Side-chain recognition of a DUF4160 domain by a nanobody

The target was a DUF4160 domain-containing protein from Oscillatoriophycideae: MPTVLREQGYRIVIYPNDHQPAHVHVLKAGGEIKVDISKLDEIQVIEVVKMKNKEALTALNLVIKNQKLLLSKWEEIHG

The starting binder was a nanobody (VHH) of 126 residues: EVQLQASGGGLVQAGGSLRLSCAASGRTDRIKTVAWFRQAPGKEREFVTAIYLKFGVPSYTDSVKGRFTISRDNAKNTVYLEMNSLKPEDTAVYYCATVTRWIADDDYRASEFDYWGQGTQVTVSS

Backbone model:
């Protein structure tokens, strides 16, 4: 699993085979949220699977706070 | 574009209750967060509470926890603020505000909110 950030029991993952637009997967305990990070200050939630609402919001906040780092990691992997 | 109408303010005795409403119209499908701010005379506008509409998860400033409850009715595009155990220090003009971007839960500054309703006065007498 190509984890690029671990926080609060969440793993933020960028898969080598994923395609544009830039996005991340945030995983916790079998649940997942997929978040489009391609536009600075314009995060979009693509999909939420098997995550409680509070967990999904916590995951989303981790992505928002780390967007620049995650974009940098995306570019390292896909650039 | 989003338009907001705040209502429900009034005069109430200390220990009393009020319910404020924030009705949204326009591009309401794009709203991510609804917040209430308040401004007492001579003070800066301060954050009171917010709710992330998609997730239904509220956040509260410490001074109102346990006394105020924010809720949503997505069918009516309306957010409510139930205010209980009111104190004279709750006296202020209350404003609802929205943003159509995802913002972090530690970033509830007034400058982050793009659309504002007219204020509604809440006065709590001792």

Residues are numbered sequentially along each chain, without an antibody numbering scheme. The site on the target combined a helical face (N53, K54, A56, L57, L60, N61, I64 and K65) with the strand residues I33, Q44, V45 and V48 and the loop residues D41 and I43. No laboratory measurement was made: structures and outcomes alike came from a predictive model.

At the start, the binder's CDR2 residues Y52, F55 and V57 gathered around target L57. In CDR3, W102 lay against target I43, V45 and L60, while A104, D105 and D106 met target K65. Each variant was built on, and compared with, the best design so far, called the working design.

1. If tested, the variant combining F to H at position 55 (CDR2) with A to N at position 104 (CDR3) would be expected to fall far behind the working design. Binder F55 had rested against target N53, A56, L57 and L60, with a backbone hydrogen bond to N53, and A104 had touched target K65. The variant could not be placed reliably on the target, so its contacts were unknown. A polar imidazole may suit that largely nonpolar patch poorly, but neither mutation was examined alone. Both were discarded.

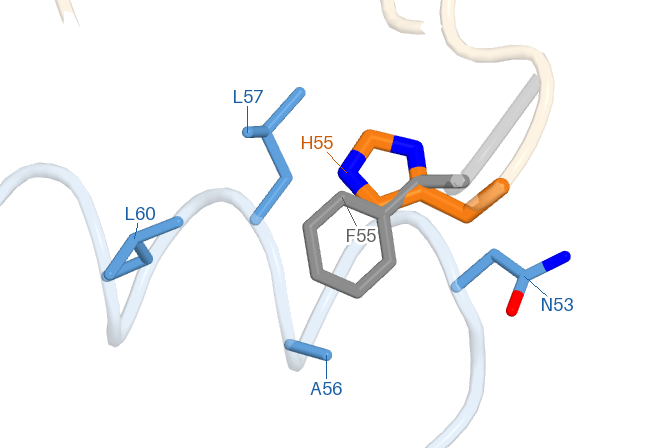
F to H at position 55, laid onto the earlier design's pose near target N53, A56, L57 and L60, with the old side chain gray, the new one orange and target residues blue. Throughout, dashed lines are the polar contacts of just the one model drawn; the text counts only contacts that most of the models share.

2. Our model suggested that W to Y at position 102 with D to V at position 105, both in CDR3, enhanced recognition of the target. The tyrosine kept the tryptophan's contacts with target V45 and L60 and exchanged I43 for I64. The valine gave up the aspartate's salt bridge to target K65 and one hydrogen bond to N61. It kept the backbone hydrogen bond and packing with N61, however, and reached target L57. Binder K54 also came to touch target V45. Added nonpolar contact may have outweighed the lost charge pair, although the credit could not be divided. Both mutations entered the working design.

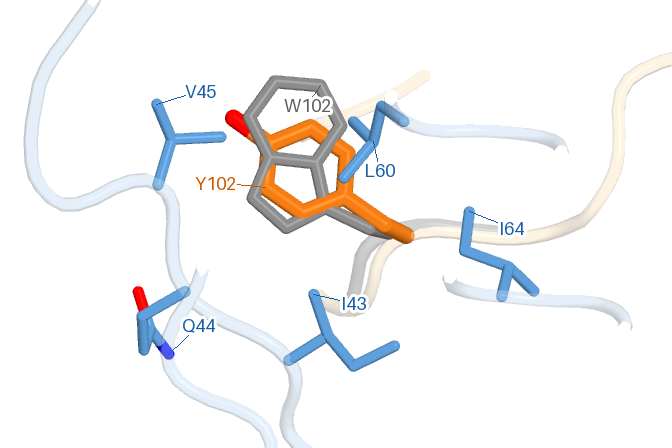
W to Y at position 102, with target I43, Q44, V45, L60 and I64.

3. For binding to the target, T to V at position 33 (CDR1) with K to L at position 54 (CDR2) was predicted to be beneficial. Binder position 33 had no consistent target contact in either form. At binder position 54, leucine lay against target V45 as lysine had, and elsewhere Y102 picked up target I43. Leucine plausibly made a better neighbour for a valine, having no charge to keep solvated, but an indirect effect of V33 was also possible. Both were carried forward.

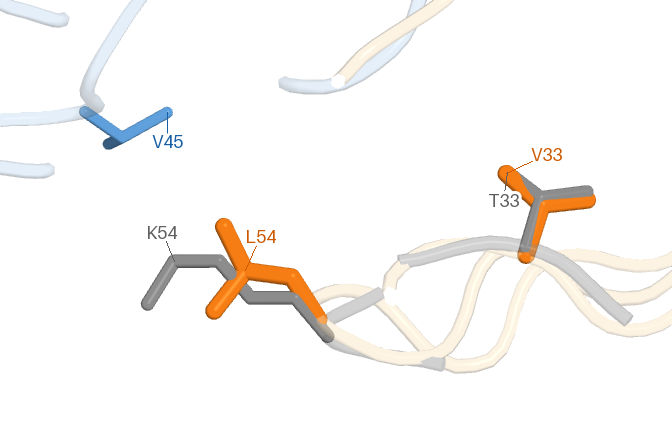
K to L at position 54 and T to V at position 33, with target V45.

4. In our computational screen, Y to W at position 102 with D to N at position 106, both in CDR3, was predicted to weaken binding. The restored tryptophan covered target I43, V45 and L60, as the tyrosine had, and touched I64 as well. The neutral asparagine lost the aspartate's salt bridge to target K65 and formed no lasting contact in its place. That loss was a likely cause, though the larger ring might have contributed. Neither mutation was kept.

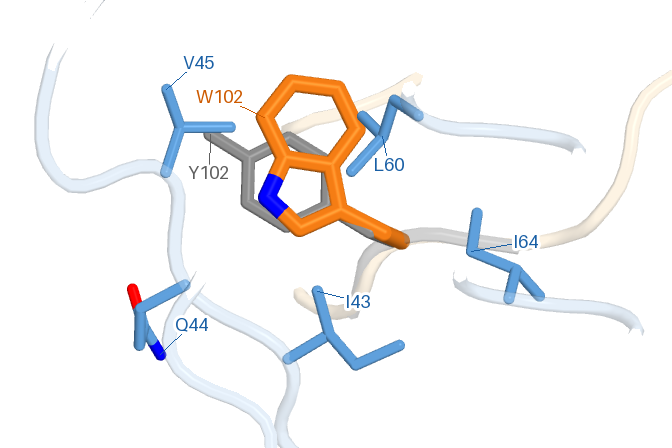
Y to W at position 102, with target I43, Q44, V45, L60 and I64.

5. A test of L to Y at position 54 would be expected to find it about level with the working design. The tyrosine met target V45 just as the leucine did, while neighbouring binder F55 gained contact with target I33 and stopped packing against N53. The position apparently accepted either an aliphatic or an aromatic side chain, with no evident return on extra bulk. Leucine stayed.

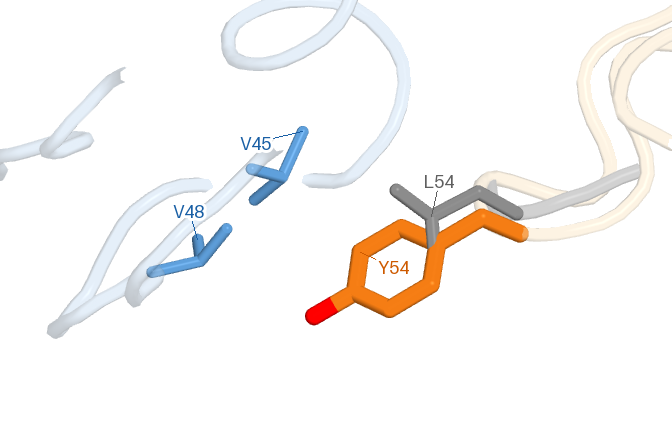
L to Y at position 54, with target V45 and V48.

6. The model indicated that D to E at position 106 improved recognition of the target. The aspartate had made only a salt bridge to target K65. The glutamate preserved it, packed against the same lysine and added a hydrogen bond to target N61. One more methylene group probably gave the carboxylate the reach to serve both partners. This single mutation joined the working design.

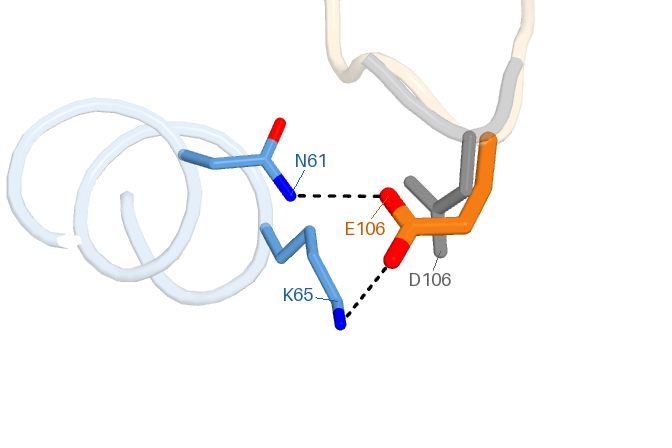
D to E at position 106, with target N61 and K65.

7. For target binding, F to Y at position 55 with A to L at position 104 was computed to be very harmful. The leucine extended the alanine's contact with target K65 to N61 and I64, and binder Y102 gained target Q44, but CDR2 lost ground. Y55 retained target N53, A56 and L57 and the backbone hydrogen bond, yet no longer reached L60. Binder L54 left target V45, and binder V57 left target N53 and K54. Either the added hydroxyl or the bulkier residue at 104 could have shifted the binder's seating. Both mutations were dropped.

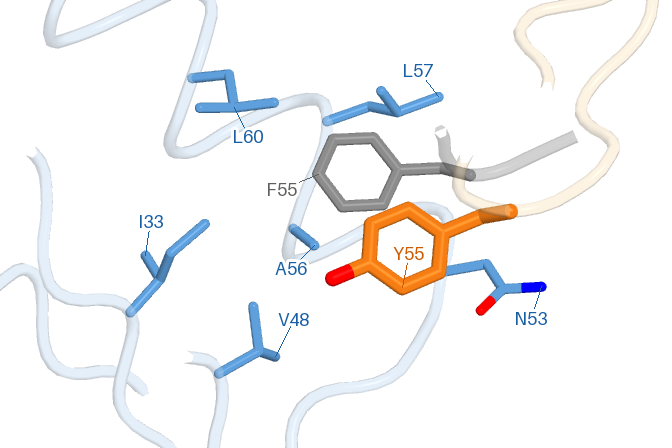
F to Y at position 55, with target I33, V48, N53, A56, L57 and L60.

8. In the screen, T to L at position 100 (CDR3) was predicted to leave binding essentially unchanged. Neither residue was in regular contact with the target, so the greater hydrophobicity presumably had no partner to act on. Threonine was retained.

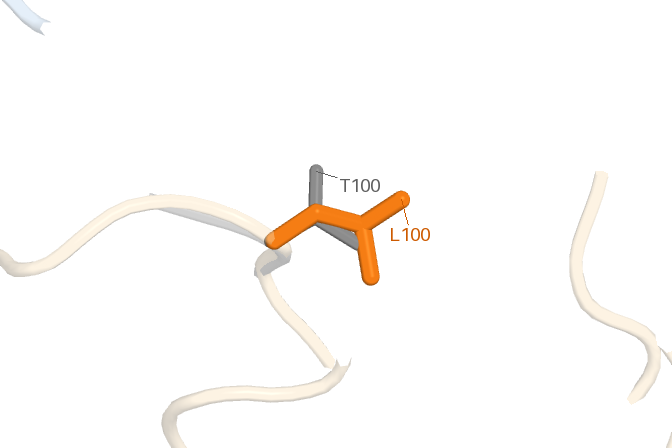
T to L at position 100, with no target residue close enough to be drawn.

9. If tested, S to G at position 111 (CDR3) would be expected to roughly match the working design. This position stood clear of the interface before and after, and the loop seemed to tolerate losing the side chain. The mutation was not adopted.

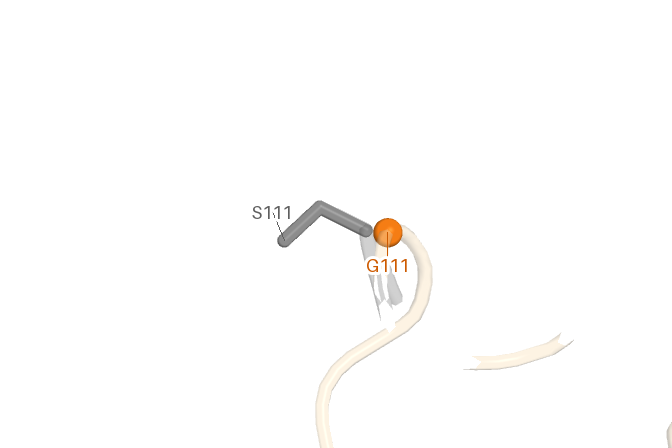
S to G at position 111, with no target residue near enough to show.

10. Our model suggested that P to G at position 58 (CDR2) hindered recognition of the target. Neither residue engaged the target, so contacts did not explain the result. Proline restricts the backbone whereas glycine frees it, and P58 may have helped hold binder F55 and V57 in position. The proline stayed.

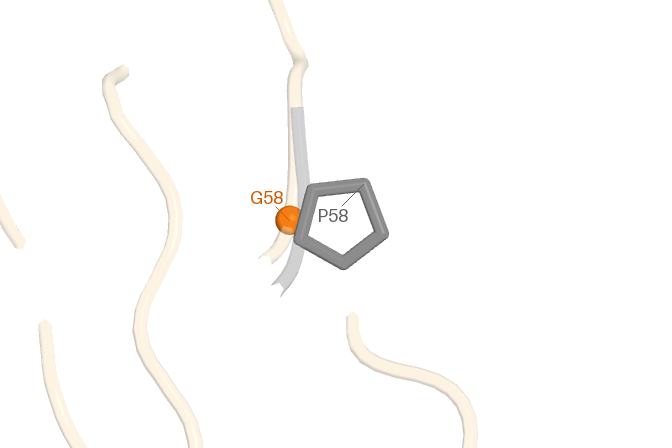
P to G at position 58, with no target residue within drawing range.

11. For binding, P to G at position 58 together with S to G at position 111 was predicted to be detrimental. Both positions remained without stable target contacts. The two single variants pointed to the loss of proline as the cause, since the mutation at 111 had been neutral alone. The working design was unchanged.

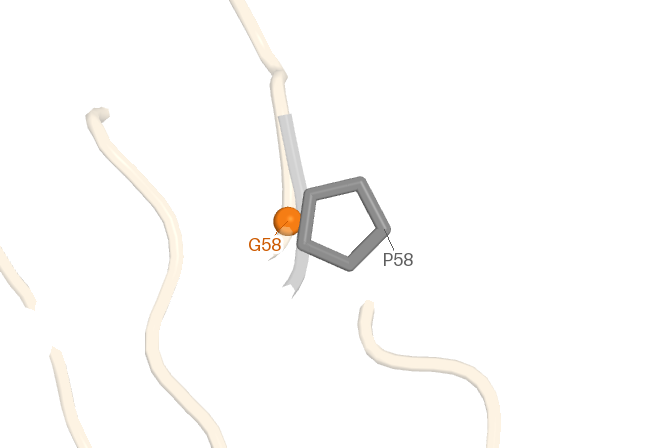
P to G at position 58 in the double variant, with no target residue close enough to be drawn.

12. In our screen, V to T at position 99 with A to P at position 110, both in CDR3, was predicted to reduce binding. Neither position made a persistent target contact before or after. Any effect was presumably transmitted through the loop's shape, and this variant alone could not assign it to either mutation. Both were set aside.

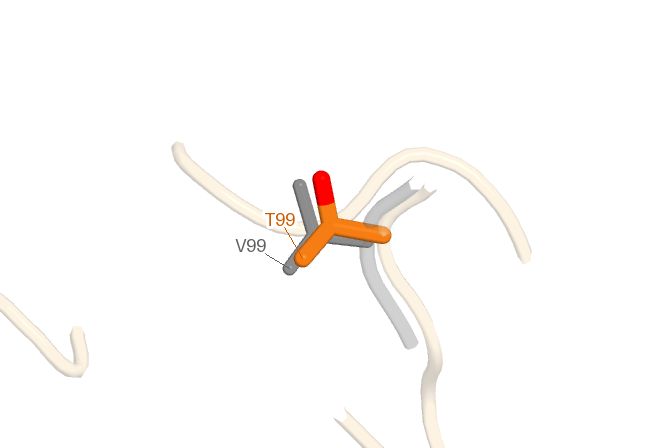
V to T at position 99 in the double variant, with no target residue near enough to show.

13. Tested alone, V to T at position 99 would be expected to trail the working design. The position still lay outside the interface, and a new hydrogen bond from binder K32 to target Q44 did not offset the predicted loss. Threonine resembles valine in shape but replaces a methyl with a hydroxyl, which may have disturbed nonpolar packing at the base of CDR3. Valine was kept.

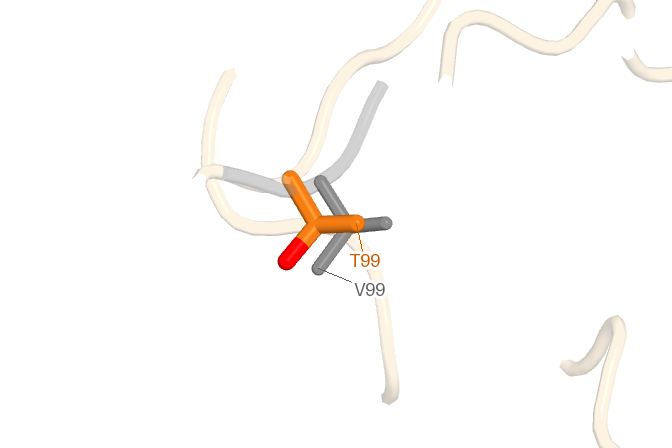
V to T at position 99 as a single mutation, with no target residue within drawing range.

14. The model suggested that A to P at position 110 alone did not appreciably affect recognition. Neither residue held a contact with the target, and the loop appeared to accommodate the ring. The decline in variant 12 therefore most likely came from the threonine at 99. Alanine remained in the working design.

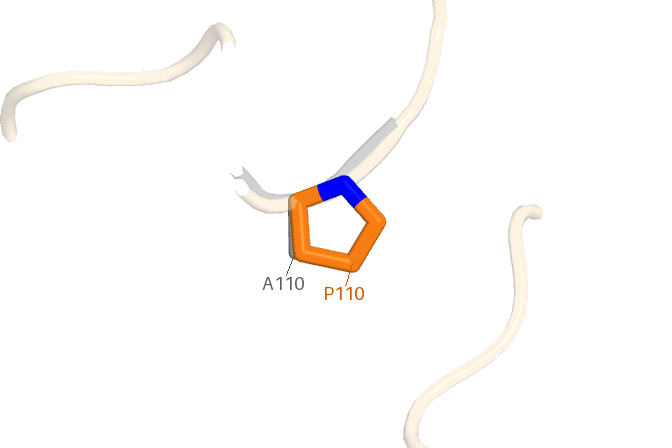
A to P at position 110, with no target residue close enough to be drawn.

15. For binding to the target, Y to P at position 102 with E to N at position 106 was predicted to be severely harmful. Binder Y102 had spanned target I43, V45, L60 and I64, and E106 had engaged target N61 and K65. No dependable arrangement of the complex emerged for the variant. Removing a broad aromatic surface and a charge pair together, while constraining the backbone, plausibly undid the hold of CDR3, though the shares were unknown. Neither mutation was retained.

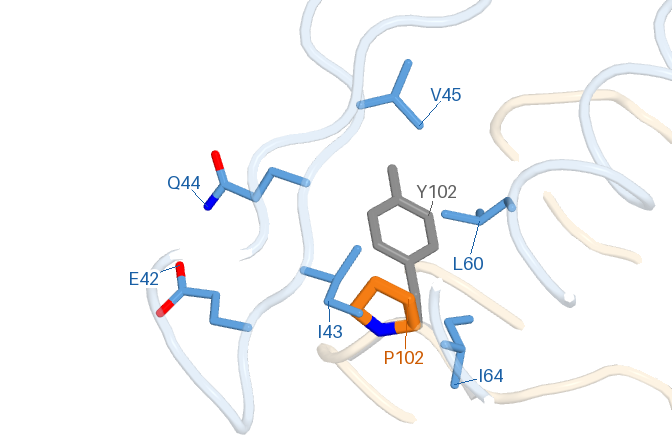
Y to P at position 102, with target E42, I43, Q44, V45, L60 and I64.

16. In the computational screen, D to S at position 29 (CDR1) with A to P at position 110 was predicted to leave binding about the same. Neither position contacted the target consistently in either form. With the proline already neutral alone, the charge at binder position 29 appeared dispensable. The pair was not carried forward.

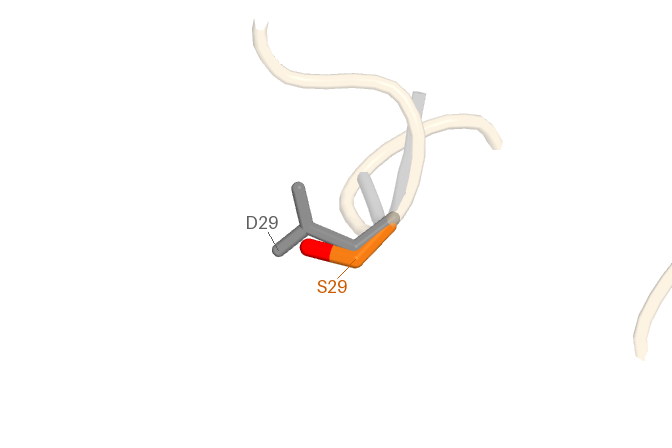
D to S at position 29, with no target residue near enough to show.

The best design overall was variant 6, which carried T to V at position 33, K to L at 54, W to Y at 102, D to V at 105 and D to E at 106. Its interface was modelled with confidence, and it was predicted to bind far better than the starting nanobody.

Its sequence was: EVQLQASGGGLVQAGGSLRLSCAASGRTDRIKVVAWFRQAPGKEREFVTAIYLLFGVPSYTDSVKGRFTISRDNAKNTVYLEMNSLKPEDTAVYYCATVTRYIAVEDYRASEFDYWGQGTQVTVSS

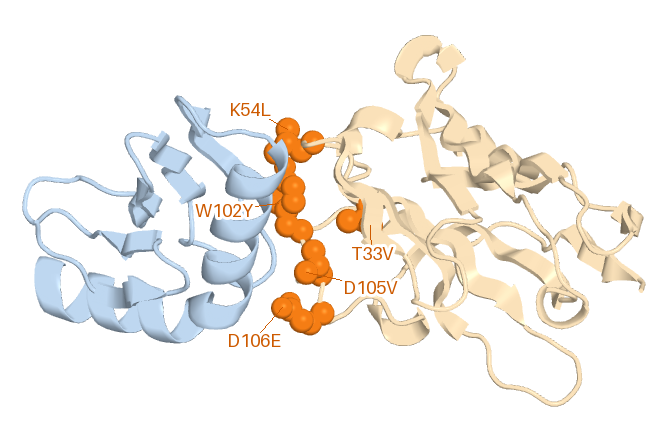
The whole final complex, with the target pale blue, the binder pale orange and the side chains that differ from the start as orange spheres.

The predictions favored a binder that covered the target's nonpolar patch and met its polar edge with a well-placed acid. In CDR2, Y52, F55 and V57 surrounded target L57, with Y52 and F55 also reaching L60, and leucine or tyrosine at binder position 54 served against target V45. In CDR3, the preferred combination placed an aromatic tyrosine at 102 across target I43, V45, L60 and I64, a small alanine at 104 beside K65, and a nonpolar valine at 105 against L57 and N61. Position 106 did best with glutamate, long enough to engage both target N61 and K65. Backbone hydrogen bonds from F55 to target N53 and from V105 to target N61 completed the interface.

The predictions argued against glycine for binder P58 and threonine for V99, although neither position touched the target directly. They also disfavored more polar rings at 55, larger residues at 104, proline at 102 and loss of the charge at 106, all of which were seen only in paired mutations. The changes tried at binder positions 29, 100, 110 and 111 were tolerated but offered no predicted gain.